The target is an ArsR family transcriptional regulator from Chloroflexota.

Target sequence: MPIYEYRQVNMRDLIKVFKALSDENRLRILNLLLLRECCVCEVVQVLGISQTRVSRSLSQLYDAGLLDRRSEGLWNIYTLSSHLTDDYRNLIVKAVEQALSNNPIAVNDRKQLAQSKRLCPSAAGIKAAQFNPANSSCS

Starting antibody Fv, numbered sequentially along each chain: VH: QVQLVQSGAEVKKPGASVKVSCKAFGYTFTFYGMHWVRQAPGQGLEWVGWINPKYDITKYAQKFQGRVTMTRDTSISTAYMELSRLRSDDTAVYYCARTIAPPNKKTLAVWGQGTMVTVSS VL: DIQMTQSPSSVSASVGDRVTIACRASQDIRDKLNWYQQRPGKAPQLLIYAADILQSGVPSRFSGSGSGTDFTLTINSLQPEDFATYYCQQDYSYPLTFGGGTKLEIK

The two are predicted to dock like this:
């Protein structure tokens, strides 16, 4: 078995990556995750679209192998994938970062992320009850 | 070829501040994250915090929040960690450590040589 | 915070032996577990990341295994230069946390 088998990519995987990145909102989300990890609520605060659309967009990026996710209390936290190390997808991500460096929407999104806060999830939406950082819980 | 070179040992009195530098060689400084980890004499490793050098975004361990500041100067590929209101239990070797890509990763691939900070009256 | 428990705290072994070091996480961390080697007076060095991937330049006698909460570092055919302290570290979530270390002493 070749020692590089896990680094092989077929044409379908490559197409999946480009399809995942062929959307303004998904490019904006990738731009935010280049700064730091984010919960769904922080992405909603920046993009100003519904939680459902943000969650779907995050899932599409995740399914393309660009993101990792984890549960932390009631939050789903997304970050850039650990599989990007020595991987062609890191080069694609860096190209997107460079292309968006001075883009007015991307610049504003980075500023808006600094103002965003983790919010407690609720059945009605993201404007939920108090966050308790000491317990990583909502009340 | 990839290398992190830290500033020299420091001796400080309680209540003082220390600023440790970490100069990066052999890679594009802004493509990787920088963590700081300390090790008290005879003890294990303790994470202090992280900086994304491109965007100047930081995260600190709760016990250091309010006392630690991590900065960088991208023009000279150098990261800094400043710890204020020093106590004797801050005596440790302080390491900078670069991530594997991308910058927000938590795997510490390249380490500096360490900077001994001694806090004594 | 995710607690990382290493065992044993120290082990003595002879050149050529097989040594196994255990690391347990206080919650499921999937494969987000790294191993570091620290020789006396030196900085730590990454050996293994993502539970079982050898860092470039690390000898093949080192291997990692496990997922979820239980992880193992194995050194086959122990060499004199393997005298060091070994640390596990989770990279699942902040704050990053390390095991207490396992000191490997060569007889």
């Amino acid at each position: 078995m070749p020692i590089y088998e896990y680094r092989q990519v077929n044409m379908r995987d490559l197409i999946k990556v480009f399809k995942a990145l062929s959307d303004e909102n998904r490019l904006r989300i990738l731009n935010l995750l280049l700064l730091r990890e984010c919960c769904v609520c922080e992405v909603v605060q920046v993009l100003g679209i519904s939680q459902t659309r943000v969650s779907r967009s995050l899932s599409q990026l995740y399914d393309a192998g660009l993101l990792d996710r984890r549960s932390e209390g009631l939050w789903n936290i997304y970050t850039l994938s650990s599989h990007l190390t020595d991987d062609y997808r890191n080069l694609i991500v860096k190209a997107v970062e460079q292309a968006l460096s001075n883009n007015p929407i991307a610049v504003n999104d980075r500023k808006q992320l600094a103002q965003s806060k983790r919010l407690c999830p609720s059945a009605a939406g993201i404007k939920a009850a108090q966050f308790n950082p000491a317990n990583s819980s909502c009340s | 070829q990839v290398q992190l070179v830290q500033s020299g040992a420091e001796v400080k009195k309680p209540g003082a501040s220390v600023k440790v530098s970490c100069k990066a060689f052999g890679y594009t400084f802004t493509f990787y994250g920088m963590h700081w980890v300390r090790q008290a004499p005879g003890q294990g490793l303790e994470w202090v915090g992280w900086i994304n050098p491109k965007y100047d975004i930081t995260k600190y361990a709760q016990k250091f929040q309010g006392r630690v500041t991590m900065t960088r100067d991208t023009s000279i590929s150098t990261a800094y960690m400043e710890l204020s209101r020093l106590r004797s239990d801050d005596t440790a070797v302080y390491y900078c450590a670069r991530t594997i890509a991308p910058p927000n990763k938590k795997t510490l691939a390249v380490w500096g040589q360490g900077t001994m900070v001694t806090v004594s009256s | 915070d995710i607690q990382m428990t290493q065992s044993p705290s120290s082990v003595s072994a002879s050149v050529g032996d097989r040594v196994t070091i255990a690391c347990r996480a206080s919650q499921d961390i999937r494969d987000k577990l790294n191993w570091y080697q620290q020789r006396p007076g030196k900085a730590p060095q990454l050996l293994i990341y993502a539970a079982d991937i050898l860092q470039s330049g690390v000898p093949s006698r080192f291997s990692g295994s496990g997922s979820g909460t239980d992880f193992t570092l194995t050194i086959n055919s122990l060499q004199p230069e393997d005298f060091a302290t070994y640390y596990c570290q989770q990279d699942y979530s902040y704050p990053l946390t390390f095991g207490g270390g396992t000191k490997l002493e060569i007889k």

All structures and outcomes below are computed predictions, and none has been checked by experiment.

## Variant 1

Q: Heavy Ile57 rests against target Leu35 and Arg36, while light Tyr49, in the framework, grazes target Thr85. What does heavy I57R/light Y49F do?

A: Predicted binding is greatly reduced, with no reliable placement of the antibody. Arginine may be repelled by target Arg36, though the swaps are not tested separately.

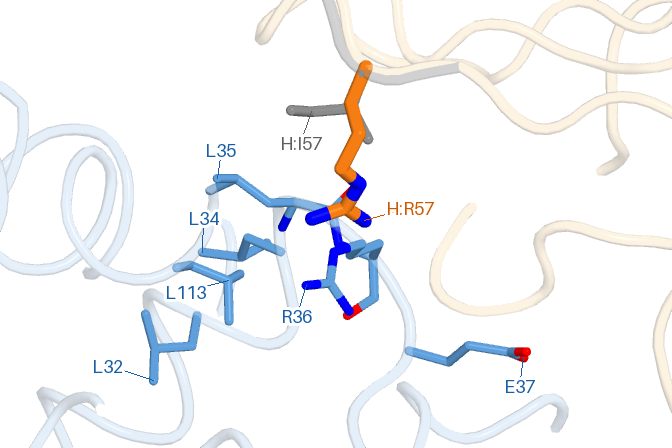
Heavy I57R overlaid on the parent pose near target Leu35 and Arg36, with the old side chain gray, the new one orange and target residues blue. In every panel, a dashed line is a polar contact in that particular model; the discussion ignores those that don't recur across predictions.

## Variant 2

Q: In CDR-L1, light Lys32 forms a salt bridge with target Asp68 and a hydrogen bond with Ser82. How does K32T fare?

A: Predicted binding is essentially unchanged, and the parent sequence stays. Threonine makes no lasting contact, so the lysine's bonds appear dispensable.

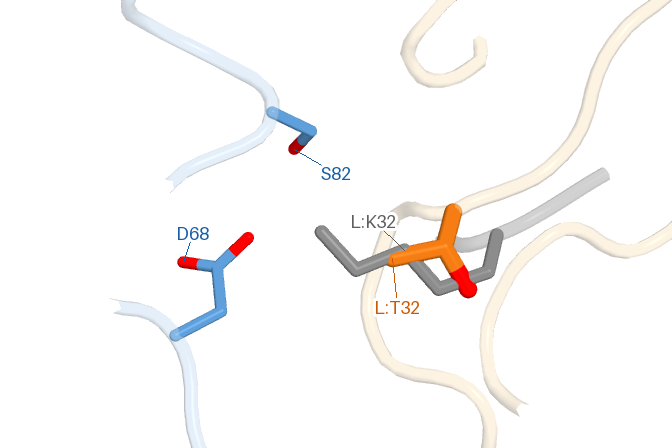
Light K32T with target Asp68 and Ser82.

## Variant 3

Q: Heavy Tyr55, in CDR-H2, lies against target Leu34, Leu35 and Arg110 and hydrogen-bonds to Glu97. What follows from Y55F?

A: The modelled interface deteriorates sharply, leaving no trustworthy pose. Phenylalanine lacks only the hydroxyl, which suggests that the bond to target Glu97 is an anchor.

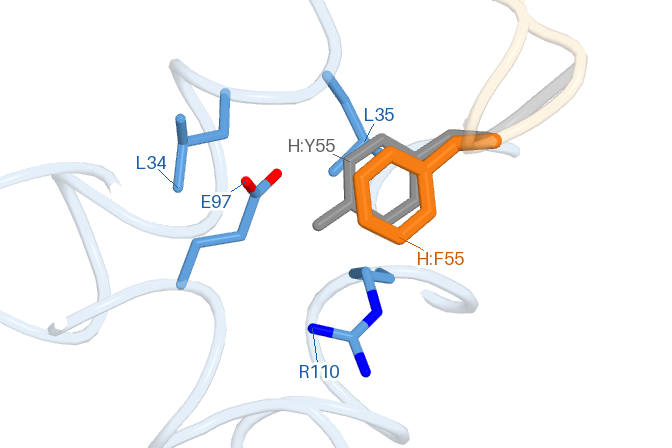
Heavy Y55F overlaid on the parent pose, with target Leu34, Leu35, Glu97 and Arg110.

## Variant 4

Q: Light Tyr92 and Ser93, in CDR-L3, both touch target Arg70, and the tyrosine's backbone hydrogen-bonds to it. What happens with Y92R/S93G?

A: This is a far poorer predicted binder, with an uncertain pose. A positive charge beside target Arg70, a loop loosened by glycine, or both could be responsible.

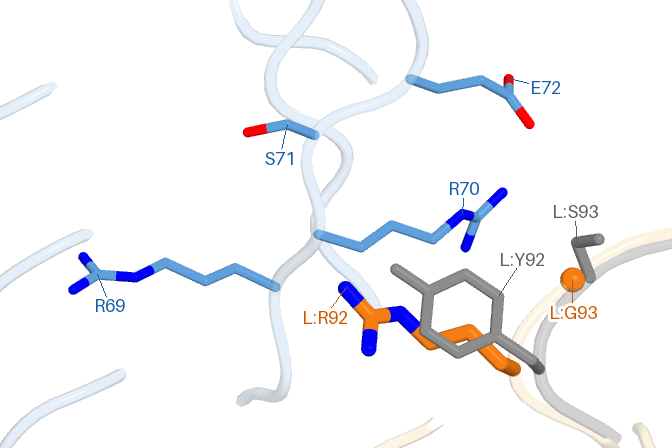
Light Y92R/S93G with target Arg69 through Glu72.

## Variant 5

Q: Heavy Phe31 brushes target Lys94, while heavy Lys106 pairs with target Glu37 near the like-charged Arg70. What does F31L/K106I do?

A: The modelled interaction gets much weaker, and no dependable complex emerges. Losing the salt bridge to target Glu37 is a plausible cause, but F31L may contribute.

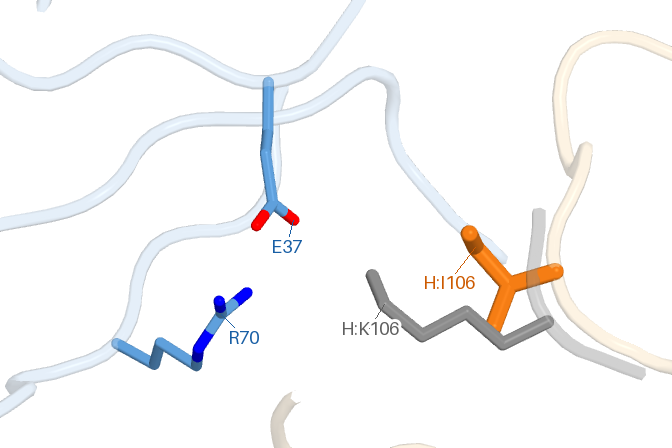
Heavy K106I overlaid on the parent pose, with target Glu37 and Arg70.

## Variant 6

Q: Heavy Ile57, in CDR-H2, contacts target Leu35 and Arg36. What if I57V trims it by one carbon?

A: Predicted binding is improved, and this becomes the parent sequence. Valine keeps the same partners, while heavy Pro103 now meets target Asn90 and heavy Asn104 meets target Ser82. The smaller side chain may let CDR-H3 settle closer.

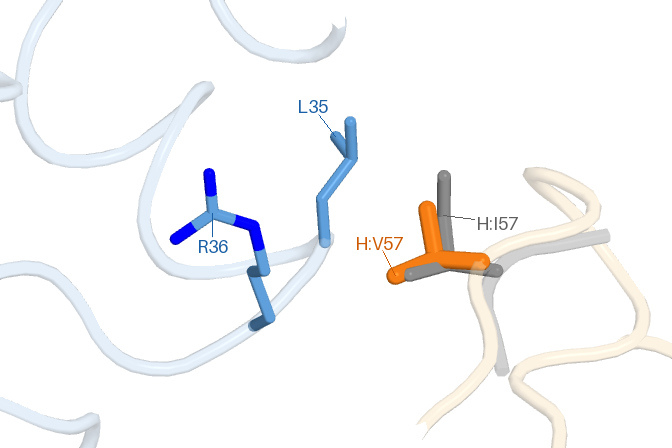
Heavy I57V with target Leu35 and Arg36.

## Variant 7

Q: Heavy Asn104 sits against target Ser82, and light Ser93 against target Arg70. How does heavy N104S/light S93Y fare?

A: Predicted binding is sharply reduced, and the new contacts cannot be assigned. Tyrosine may crowd target Arg70, or serine may be too short to replace the asparagine.

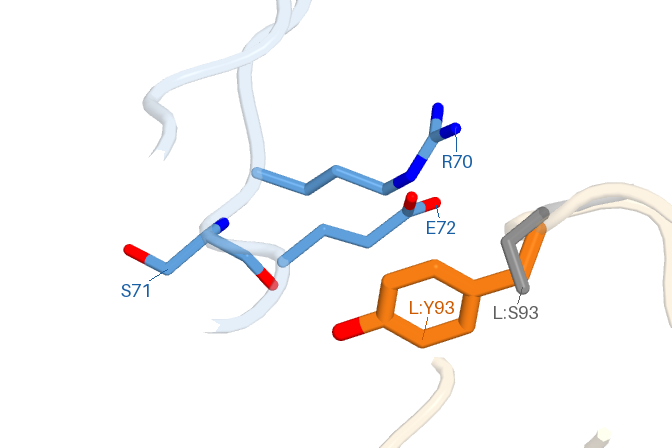
Light S93Y overlaid on the parent pose, with target Arg70, Ser71 and Glu72.

## Variant 8

Q: Light Asp31, in CDR-L1, hydrogen-bonds to target His83. What is the effect of D31F?

A: The result is a much poorer predicted binder with no settled pose. Phenylalanine cannot make that hydrogen bond, and its bulk probably suits this polar spot badly.

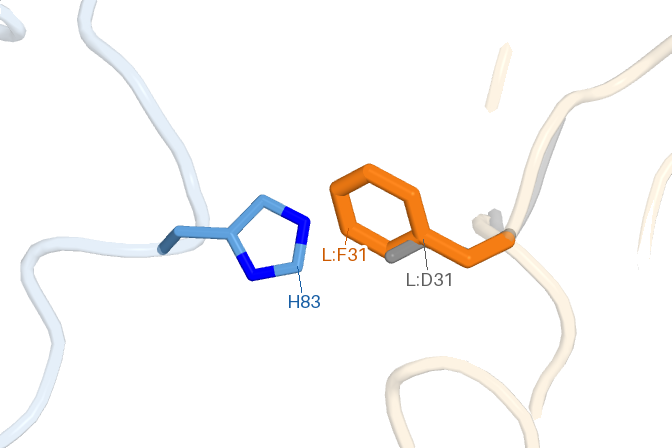
Light D31F overlaid on the parent pose, with target His83.

## Variant 9

Q: Heavy Lys54, in CDR-H2, lies against target Glu97 and forms a salt bridge with it. What does K54R change?

A: The modelled interaction gets weaker. Arginine keeps both the packing and the salt bridge, so the contacts do not explain the decline.

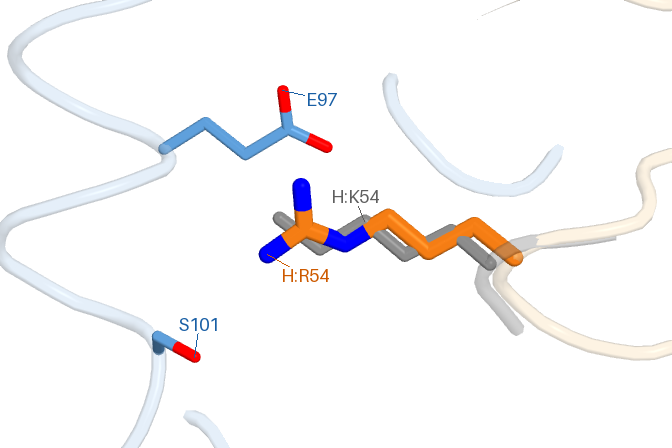
Heavy K54R with target Glu97 and Ser101.

## Variant 10

Q: Heavy Pro103 touches target Leu80, Leu84 and Asn90, and light Tyr92 holds target Arg70. What comes of heavy P103G/light Y92N?

A: The modelled interface deteriorates severely, and the antibody's position becomes uncertain. Both swaps remove packing surface and glycine may loosen CDR-H3, so either could be at fault.

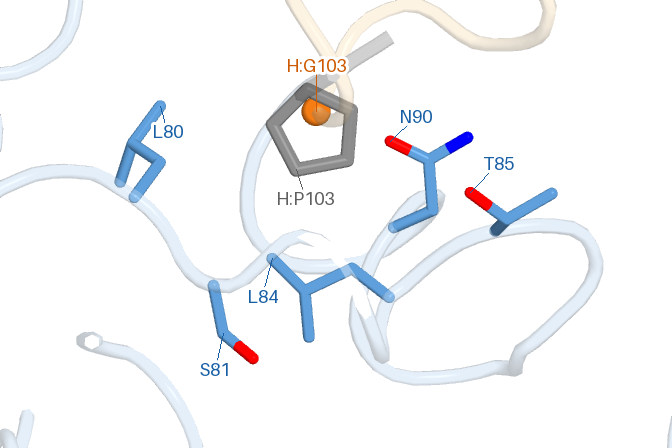
Heavy P103G with target Leu80, Leu84 and Asn90.

## Variant 11

Q: With heavy Pro103 against target Leu80, Leu84 and Asn90, what does P103F do?

A: Predicted binding is greatly improved, and the swap joins I57V in the parent sequence. Phenylalanine keeps those neighbours and also reaches target Leu34, Val93, Lys94 and Glu97, probably filling a largely hydrophobic hollow that proline only partly occupies. Heavy Asn104 and light Tyr49 gain contacts with target Thr85. Heavy Lys54 loses its salt bridge to target Glu97, and heavy Pro102 its backbone hydrogen bond to target Asn90, but the gains apparently outweigh this.

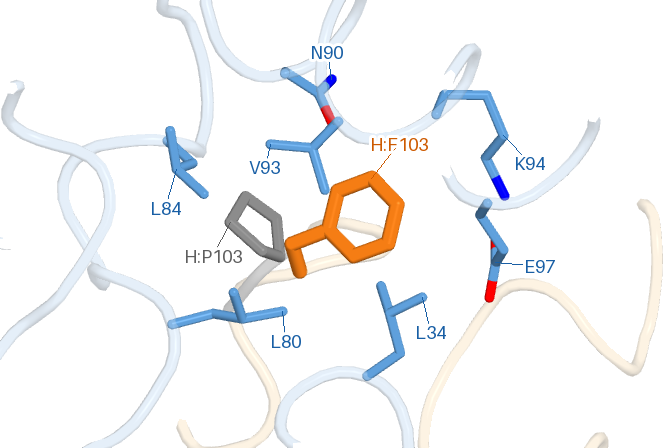
Heavy P103F with target Leu34, Leu80, Leu84, Asn90, Val93, Lys94 and Glu97.

## Variant 12

Q: Heavy Phe31, in CDR-H1, only skims target Lys94, and heavy Lys105, in CDR-H3, scarcely reaches target Leu34. How does F31D/K105F fare?

A: The modelled interface improves, and both swaps enter the parent sequence. Aspartate forms a salt bridge with target Lys94, though near the like-charged Glu97, and phenylalanine covers target Leu34, Leu35, Arg36 and Leu80. Heavy Lys54 and Pro102 regain their lost bonds, with the lysine now close to target Lys94. Charge pairing and hydrophobic burial may both help, but their shares cannot be separated.

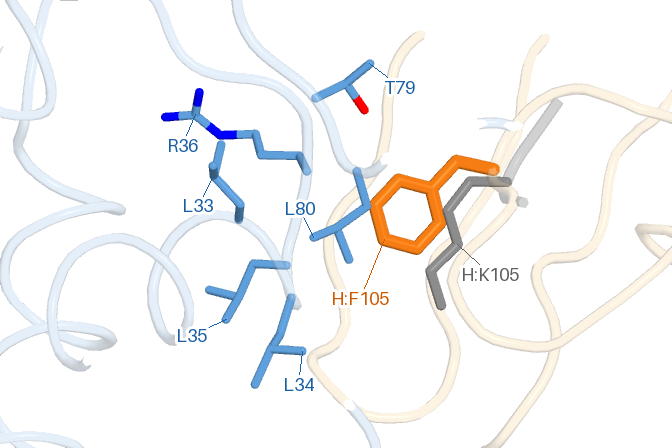
Heavy K105F with target Leu34, Leu35, Arg36 and Leu80.

## Variant 13

Q: Heavy Phe105 covers target Leu34, Leu35, Arg36 and Leu80, while light Tyr92 holds target Arg70. What about heavy F105M/light Y92F?

A: Predicted binding is about the same, so the parent sequence is kept. Methionine retains all those partners except Leu80, and light Phe92 preserves the packing and backbone bond to target Arg70. A flexible hydrophobic side chain seems adequate at heavy 105, and the hydroxyl at light 92 seems unnecessary.

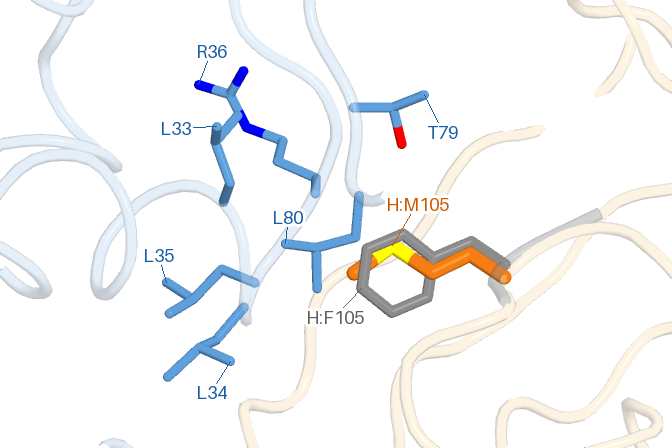
Heavy F105M with target Leu34, Leu35, Arg36 and Leu80.

## Variant 14

Q: Heavy Asn104 now hydrogen-bonds to target Thr85. What does N104Y do?

A: It gives a poorer predicted binder. Tyrosine lies against target Leu80, Ser81 and Ser82 but loses the hydrogen bond, and the added packing apparently does not compensate.

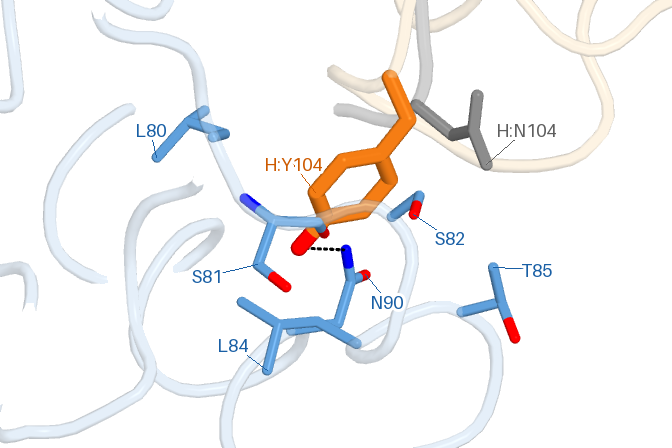
Heavy N104Y with target Leu80, Ser81, Ser82 and Thr85.

## What the predictions favor

The best design is variant 12, carrying heavy F31D/I57V/P103F/K105F, and it is a far better predicted binder than the start.

Its sequence: VH: QVQLVQSGAEVKKPGASVKVSCKAFGYTFTDYGMHWVRQAPGQGLEWVGWINPKYDVTKYAQKFQGRVTMTRDTSISTAYMELSRLRSDDTAVYYCARTIAPFNFKTLAVWGQGTMVTVSS VL: DIQMTQSPSSVSASVGDRVTIACRASQDIRDKLNWYQQRPGKAPQLLIYAADILQSGVPSRFSGSGSGTDFTLTINSLQPEDFATYYCQQDYSYPLTFGGGTKLEIK

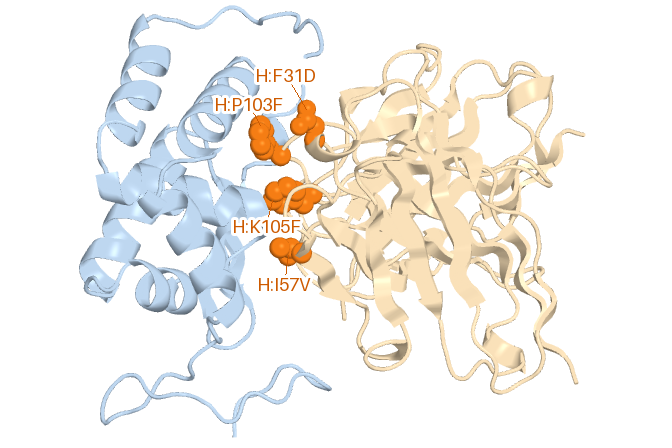
The final complex, with the target pale blue, the binder pale orange and side chains that differ from the start as orange spheres.

The predictions favor a hydrophobic centre in CDR-H3: phenylalanine at heavy 103, reaching target Leu34, Leu80 and Val93, and phenylalanine or methionine at heavy 105, over target Leu34 and Leu35. In CDR-H2, they favor tyrosine at heavy 55 with its hydroxyl on target Glu97, compact valine at heavy 57, and lysine over arginine at heavy 54.

Around this centre, small polar residues fare best: light Asp31 at target His83 and heavy Asn104 at target Thr85. Paired swaps give less certain support to heavy Asp31 opposite target Lys94, heavy Lys106 opposite target Glu37, and an aromatic ring at light 92 followed by serine. The salt bridge from light Lys32 appears optional.

For predicted binding, avoid removing the heavy Tyr55 hydroxyl or putting bulky rings in place of the small hydrogen-bonding residues, and be wary of new glycines in the contact loops or added positive charge beside target Arg36 and Arg70.